# Mutating an antibody Fv against a Fodinicurvata GAF domain-containing protein

The binder covered a surface of this Fodinicurvata GAF domain-containing protein made largely of loops, bordered by strands and helical segments. All structures and outcomes described here were computed, and none was measured.

Target sequence: MSDLLNELALATAHPGQPGALFETADRVLQGRFGHQLFTLLAYHPESGEVERLYSSRPEDFPLQGRKLMGPTEWGARVLHSGEAYLGRTVADIRWAFPDHELIASLGLGCILNRPLVWNGEVLGVLSLLQEGEGRYSEADLEAAAPYTALLLPAYLQLRHDAQS

Starting Fv: VH: EVQLVQSGGGLVQPGRSLRLSCTASGFTFKSYKMSWVRQAPGKGLEWVGFIRLKKGKYTTEYAASVKGRFTISRDDSKSIAYLQMNSLKTEDTAVYYCTRLFWSLDYWGQGTLVTVSS VL: DVVMTQSPLSLPVTPGEPASISCRSSQSLLKNEGQNVLDWYLQKPGQSPQLLIYLASNRFSGVPDRFSGSGSGTDFTLKISRVEAEDVGVYYCMQSLELGRTTFGPGTKVDIK

Computed backbone of the complex, before any changes:
Amino acid sequence: MSDLLNELALATAHPGQPGALFETADRVLQGRFGHQLFTLLAYHPESGEVERLYSSRPEDFPLQGRKLMGPTEWGARVLHSGEAYLGRTVADIRWAFPDHELIASLGLGCILNRPLVWNGEVLGVLSLLQEGEGRYSEADLEAAAPYTALLLPAYLQLRHDAQS
Amino acid sequence: EVQLVQSGGGLVQPGRSLRLSCTASGFTFKSYKMSWVRQAPGKGLEWVGFIRLKKGKYTTEYAASVKGRFTISRDDSKSIAYLQMNSLKTEDTAVYYCTRLFWSLDYWGQGTLVTVSS
Amino acid sequence: DVVMTQSPLSLPVTPGEPASISCRSSQSLLKNEGQNVLDWYLQKPGQSPQLLIYLASNRFSGVPDRFSGSGSGTDFTLKISRVEAEDVGVYYCMQSLELGRTTFGPGTKVDIK
Repeated sequence: MSDLLNELALATAHPGQPGALFETADRVLQGRFGHQLFTLLAYHPESGEVERLYSSRPEDFPLQGRKLMGPTEWGARVLHSGEAYLGRTVADIRWAFPDHELIASLGLGCILNRPLVWNGEVLGVLSLLQEGEGRYSEADLEAAAPYTALLLPAYLQLRHDAQS
Repeated sequence: EVQLVQSGGGLVQPGRSLRLSCTASGFTFKSYKMSWVRQAPGKGLEWVGFIRLKKGKYTTEYAASVKGRFTISRDDSKSIAYLQMNSLKTEDTAVYYCTRLFWSLDYWGQGTLVTVSS
Repeated sequence: DVVMTQSPLSLPVTPGEPASISCRSSQSLLKNEGQNVLDWYLQKPGQSPQLLIYLASNRFSGVPDRFSGSGSGTDFTLKISRVEAEDVGVYYCMQSLELGRTTFGPGTKVDIK
């Protein structure tokens, strides 16, 4: 854990940001937790929009423009309350995501969501998905939290750049 | 459990003022926009206005029928939204609902009747 | 402002039968990524309105699957596959193309024959 976490921390110094950091996170999170899909989502609370910043499987989950979130229970929990979510089963994923059919068609049956929180504000969400059900635990959910902290500089820079 | 509990209302004469309150619980109030909707007796729903978050500098928007007379405000520390209604007219007689604005109006208060009559 | 119309304005129904309500807007409600900013609300007798459908076709949490929304652009439909007695009330469509200019349809009263 500390070796992979240190690797991600040191990647903040690499040129080519935020891409270099996000690609390192993909590799490091694969090593620590395993995943068949890793995504990073930005949340824009004033417009109620979400935006995918990174996908480990862009053919299936491409980067796209901003999309309205709508009033989902997952959005209220994760985006507005800053609570992590562990979806252990296909039914949990269906509860969380109205558009769950693509996820299921790829054999993905569990999900881990860690909100990226800065100064009490949710800036986005780190998501890991795995083949089959029950591949992530509450301990995995807790252990993923420090990895989100190392992504905050990229999120804050992107927000700053969009404001100027 | 999301709850919006309204208070205030009643009978007032035209030209007078009234303040409605909406107390929120069961969610992080300060992270949601809040809106007001009214319904005149026997009529349909009419949007009144909304208030943005602290990050949006608490700016407000109003329907043309109430702009300049009504003011929406909020107290995030107490989880209360307010509707201040000044220069009331008989056509303002309605049940007033506070709503949580999560792009849609996803949760509604119980409504409070305001009657403007001489 | 965007004018919303509904038809019919009154809809007598028999429990167990399907029902359909139309909503039309004076301009397109299509927005980002093909999303239509159209909601459906139900106000049961003596109650506050409740959200049923958002973004034209998504059921809000807790809404039974007998309710479905469809349509795009200027023409939208709410369907109830098998009406139940608890579905009585007034159904409103609402557009929020621009949050500061939200407008409701006139409502459709659904009642048991």

Numbering is sequential along each chain. Binder residues carry VH or VL, and unprefixed residues belong to the target. Initially, VH touched H80, E46 and E121, VL met E49, K67 and E73, and both chains rested on L68 and P71. Each step was compared with the reference, the best design up to that point.

## 1. VH S31N + VH K55H

Swapping in VH S31N + VH K55H left a weaker predicted binder. VH N31 kept the serine's hydrogen bonds to the helical residue H80 and added packing there. In CDR-H2, VH H55 lay against E46 and R159 but lacked the lysine's salt bridge to E121. That loss may have contributed, although neither mutation was tested alone.

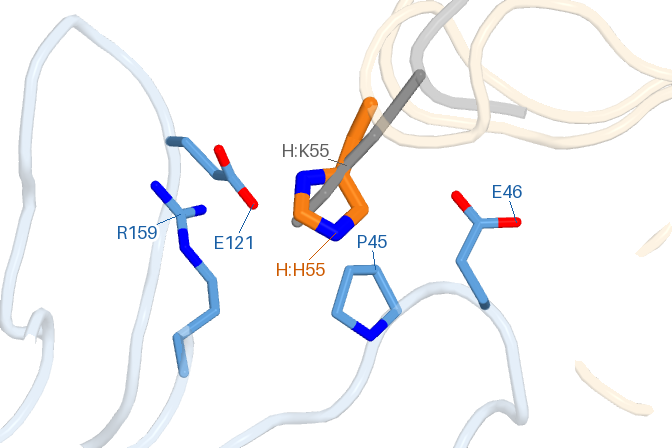
VH K55H near P45, E46, E121 and R159, with the old side chain gray, the new one orange and target residues blue. Here and below, any dashes link polar atoms that lie close in one sampled model; some don't hold up in repeat predictions, and the text doesn't count them.

## 2. VH T28P + VH G56N + VH F102D

For the VH T28P + VH G56N + VH F102D variant, predicted binding improved, and it became the reference. In CDR-H3, VH F102 had covered P71, G75, A76 and H80. The smaller aspartate retained P71 and hydrogen-bonded to H80, whose imidazole suits a carboxylate partner. VH P28 settled against H80 and S81, which the threonine had only grazed, and VH S31 also gained packing on H80. VH N56, like the glycine, scarcely reached E46. The gain plausibly came from the combined fit around H80.

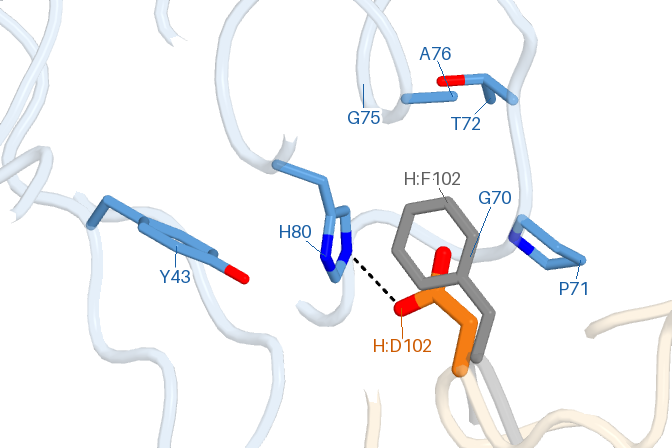
VH F102D with Y43, G70, P71, T72, G75, A76 and H80.

## 3. VH K33H + VH K55R + VL L30E + VL R101P

When VH K33H + VH K55R + VL L30E + VL R101P was applied, modelled binding strengthened, and all four mutations were carried forward. VH H33 kept the lysine's hydrogen bond to the P45 backbone but gave up E46. VH R55 preserved packing on P45 and E121 and the salt bridge, while approaching the like-charged R159. Neither VL position touched the target steadily before or after, and VL E33 lost its packing on K67. These contacts did not explain the improvement.

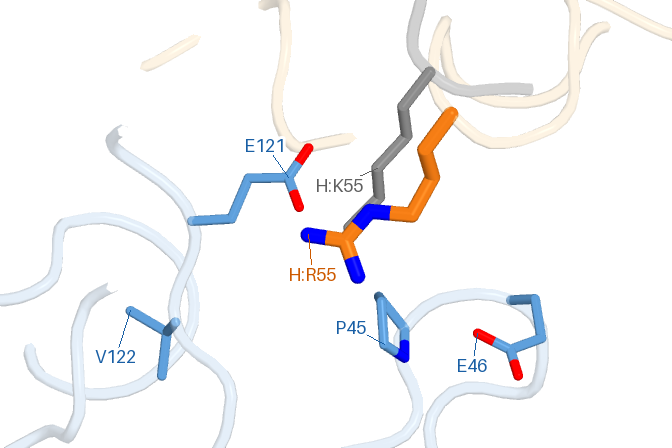
VH K55R with P45, E46, E121 and V122.

## 4. VH S31Y + VH Y32L + VH D106V

VH S31Y + VH Y32L + VH D106V gave a much worse predicted binder, and the reference stood. VH Y31 lost all the serine's bonds to H80 and merely brushed G120 and E121. VH L32 hardly reached H80, where the tyrosine had packed. VH V106 still met P71, though VH D102 no longer did. Loosening of CDR-H1 from H80 seemed the likeliest cause.

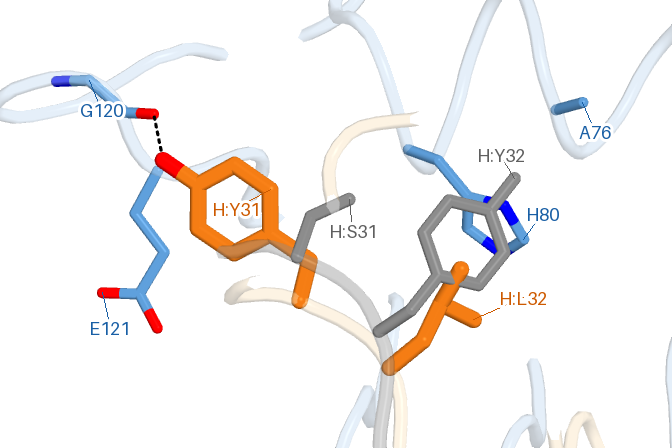
VH S31Y + VH Y32L with A76, H80, G120 and E121.

## 5. VH D102G + VL Y54V

With VH D102G + VL Y54V in place, predicted binding was far weaker than for the reference. Glycine surrendered the aspartate's H80 hydrogen bond and P71 packing. The framework residue VL Y54 had spanned G70 and P71, whereas the shorter valine reached only P71. VH W103 traded S47 and L68 for Y43, G48 and M69, and the VH R55 salt bridge disappeared, suggesting a wider disturbance.

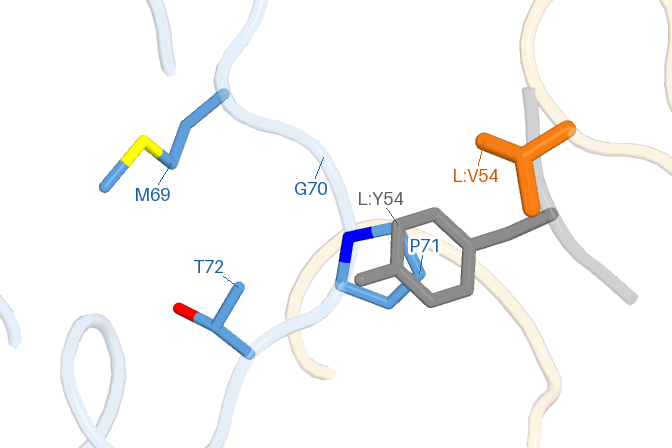
VL Y54V with M69, G70, P71 and T72.

## 6. VH P28T + VH Y32T + VH H33W + VH R55H

Introducing VH P28T + VH Y32T + VH H33W + VH R55H left a much weaker binder in the model. Both threonines largely withdrew from H80, and VH S31 lost a backbone hydrogen bond there. VH W33 exchanged the bond to P45 for packing on E46, while VH H55 lost P45 and E121. With two regions disrupted, no single mutation could be blamed.

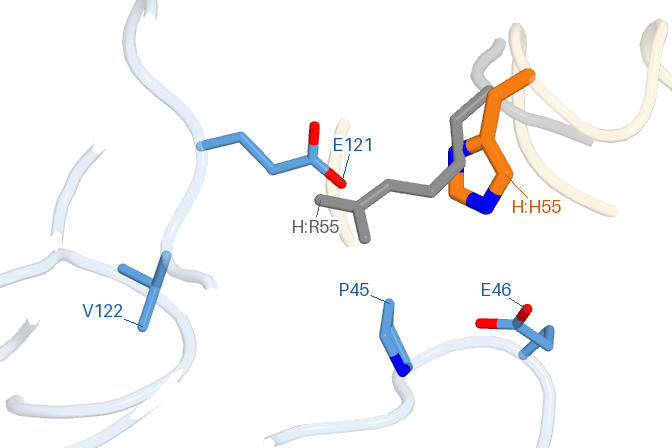
VH R55H with P45, E46, E121 and V122.

## 7. VH S104L + VL L55I

For the VH S104L + VL L55I variant, computed binding deteriorated. VH L104 still lay on P71, and VL I55, in CDR-L2, on L68. VL E33 regained K67, but VH D102 lost P71. The bulkier leucine may have crowded its neighbour, although the contacts changed too little to establish this.

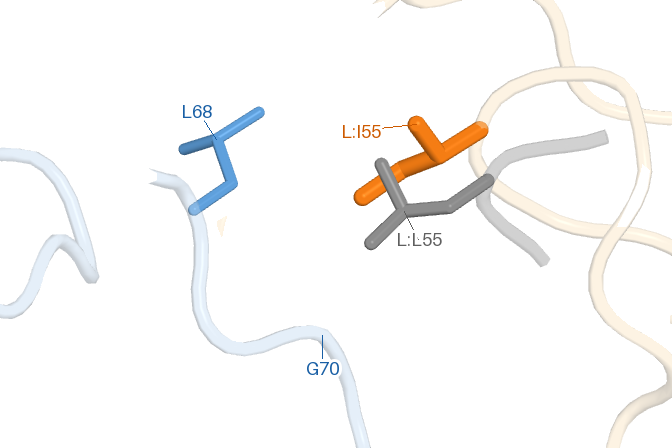
VL L55I with L68 and G70.

## 8. VH H33V + VH R55W + VH S104I + VL Q35L

When VH H33V + VH R55W + VH S104I + VL Q35L was applied, predicted binding weakened sharply. The complex could not be modelled reliably, so the new contacts were unknown. Chemically, these hydrophobic side chains could not reproduce the polar links from VH H33 to P45, VH R55 to E121, or VL Q35 to the L68 backbone. VH I104 also added bulk beside P71.

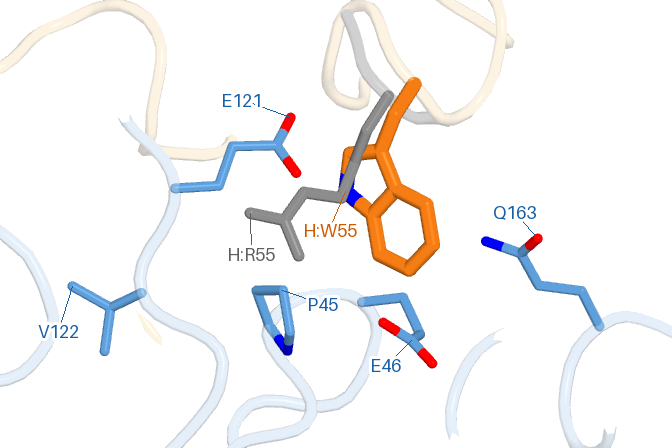
VH R55W, laid onto the reference pose, with P45, E46, E121, V122 and Q163.

## 9. VH Y32T + VL S61Y

VH Y32T + VL S61Y produced a far worse predicted binder. VH T32 barely reached H80, and VH S31 and VH D102 each lost hydrogen bonding there, suggesting that the tyrosine ring supported its neighbours. VL Y61 packed on E73 without the serine's hydrogen bond. A new backbone bond from VL E33 to K67 did not compensate.

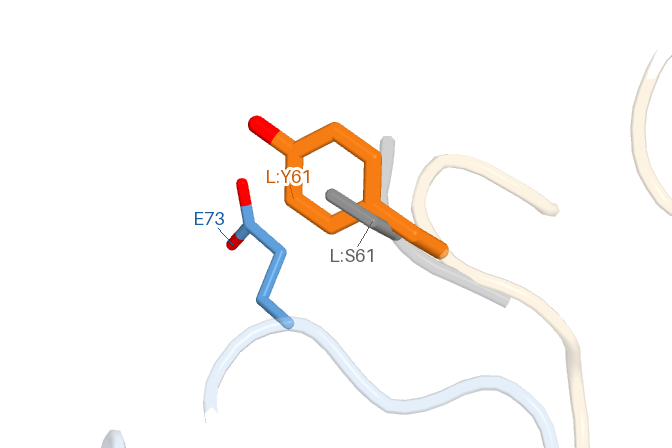
VL S61Y with E73.

## 10. VH S31R + VH D106G + VL E33L + VL L55G

With VH S31R + VH D106G + VL E33L + VL L55G in place, modelled binding fell far below that of the reference. VH R31 kept most of the H80 bonding and reached the G120 backbone, while VL L33 gained packing on Q64 and K67. However, the glycines at VH 106 and VL 55 vacated P71 and L68, respectively. VH D102 also lost P71, and VL N32 its bond to E49. These losses apparently outweighed the additions.

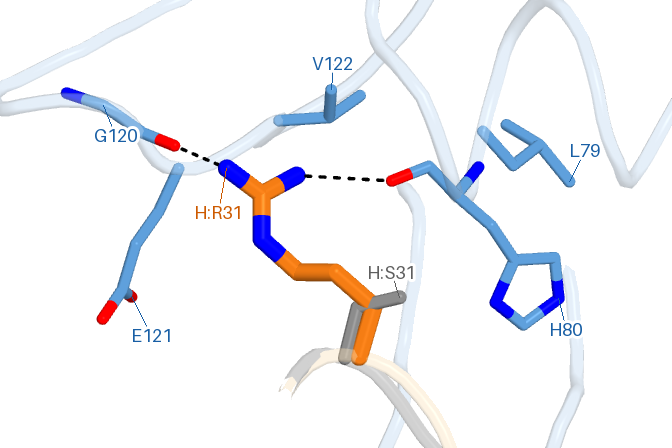
VH S31R with L79, H80, G120, E121 and V122.

## 11. VH D106P + VL E33D

Substituting VH D106P + VL E33D weakened predicted binding. VH P106 stayed on P71, and VL D33 packed on K67, which the glutamate had only skimmed. Elsewhere, VH S31 lost part of its hold on H80, and VH R55 its packing on E121. The cost therefore seemed indirect, perhaps arising from proline's constraint on the CDR-H3 backbone.

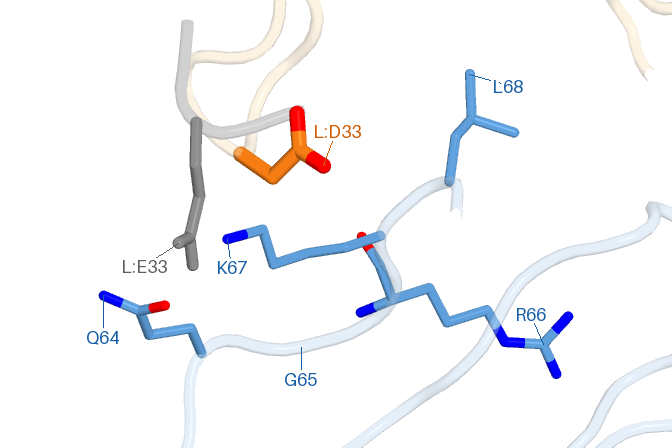
VL E33D with Q64, G65, R66, K67 and L68.

## 12. VH S31D + VH H33M + VL E33D

For the VH S31D + VH H33M + VL E33D variant, predicted binding deteriorated greatly. VH D31 retained packing and the backbone bond to H80 but lost the serine's other bonds, plausibly because a carboxylate cannot donate as a hydroxyl does. VH M33 could not replace the histidine's bond to P45. VL D33 again packed on K67, while VH P28 left H80 and VL N32 lost its bond to E49.

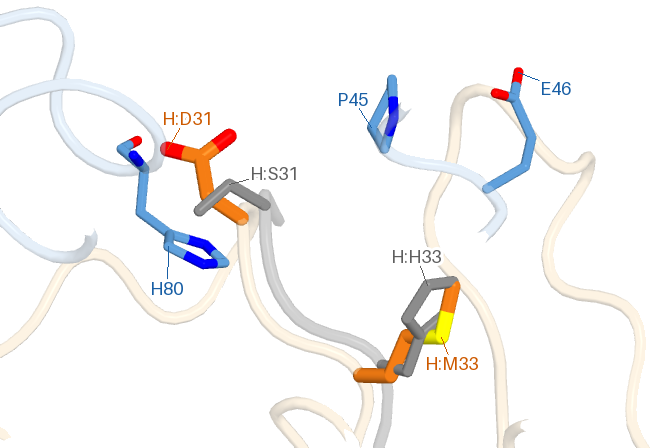
VH S31D + VH H33M with P45, E46 and H80.

## 13. VH P28T + VH R55Q

When VH P28T + VH R55Q was applied, computed binding remained about the same, and the reference was kept. VH T28 exchanged packing on H80 for a hydrogen bond to S81. Neutral VH Q55 packed on E121, shedding P45, the salt bridge and the like-charge approach to R159, while VH N56 gained packing on E46. These changes may have balanced, and the salt bridge appeared dispensable here.

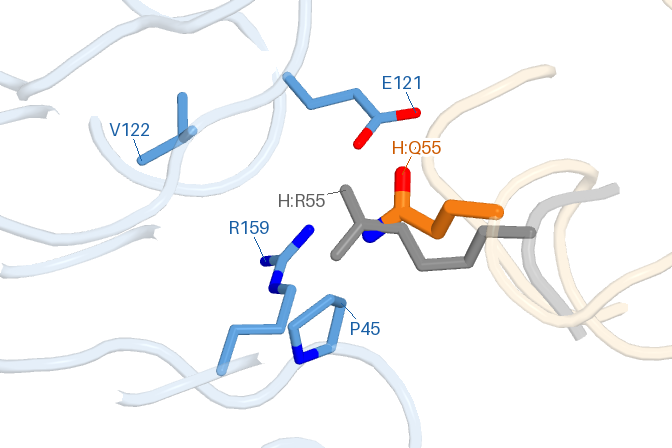
VH R55Q with P45, E121, V122 and R159.

## 14. VH W103G + VL T102V

VH W103G + VL T102V gave a better predicted binder, which became the reference. The tryptophan had packed on S47 and L68, whereas glycine made no steady contact. Neither did VL 102, before or after. Instead, VH R52 gained packing and a hydrogen bond to the backbone at E46, and VH L53 met P45. Removing the indole may have let CDR-H2 settle closer, although the VL mutation could have contributed.

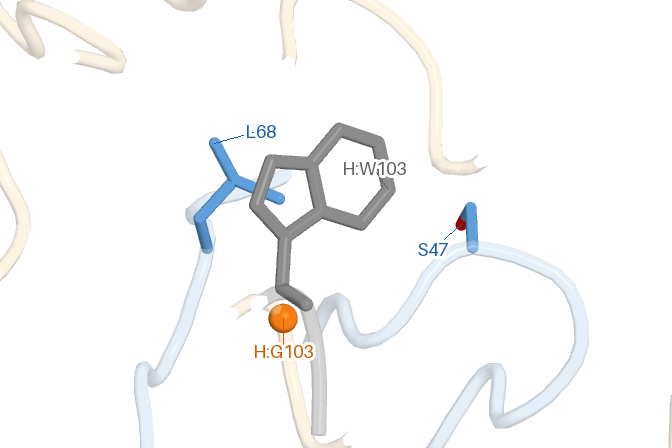
VH W103G with S47 and L68.

## The resulting design

The best design overall came from step 14. It carried VH T28P + K33H + K55R + G56N + F102D + W103G and VL L30E + R101P + T102V. Its interface was confidently modelled, and its predicted binding far exceeded that of the start.

Final Fv: VH: EVQLVQSGGGLVQPGRSLRLSCTASGFPFKSYHMSWVRQAPGKGLEWVGFIRLKRNKYTTEYAASVKGRFTISRDDSKSIAYLQMNSLKTEDTAVYYCTRLDGSLDYWGQGTLVTVSS VL: DVVMTQSPLSLPVTPGEPASISCRSSQSLEKNEGQNVLDWYLQKPGQSPQLLIYLASNRFSGVPDRFSGSGSGTDFTLKISRVEAEDVGVYYCMQSLELGPVTFGPGTKVDIK

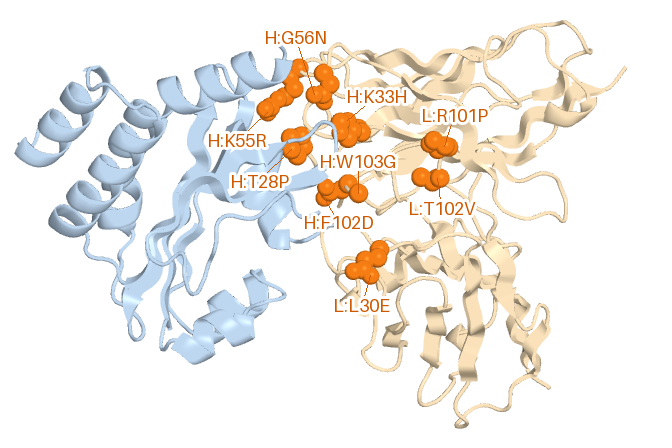
The final complex, with the target pale blue, the binder pale orange and side chains differing from the start as orange spheres.

## What the target wanted from a binder

Because mutations came in groups, individual preferences remained inferences. At H80, the predictions favored a small hydroxyl at VH 31, an aromatic ring at VH 32 and an aspartate at VH 102, with proline or threonine nearby at VH 28. At P45 and E46, they favored backbone hydrogen bonds from VH H33 and VH R52, with glycine at VH 103 possibly making room. Beside E121, a long polar side chain suited VH 55, whether or not it was charged.

Along L68 to P71, the favored designs retained packing from VL Y54, VL L55, VL F60 and VH D106, and a small serine at VH 104. They also kept polar partners for E49, the L68 backbone and E73 in VL N32, VL Q35 and VL S61.

The predictions disfavored combinations that loosened the hold on H80, stripped packing from P71, or replaced hydrogen-bonding side chains with hydrophobic ones. Extra contacts near K67 did not offset such losses.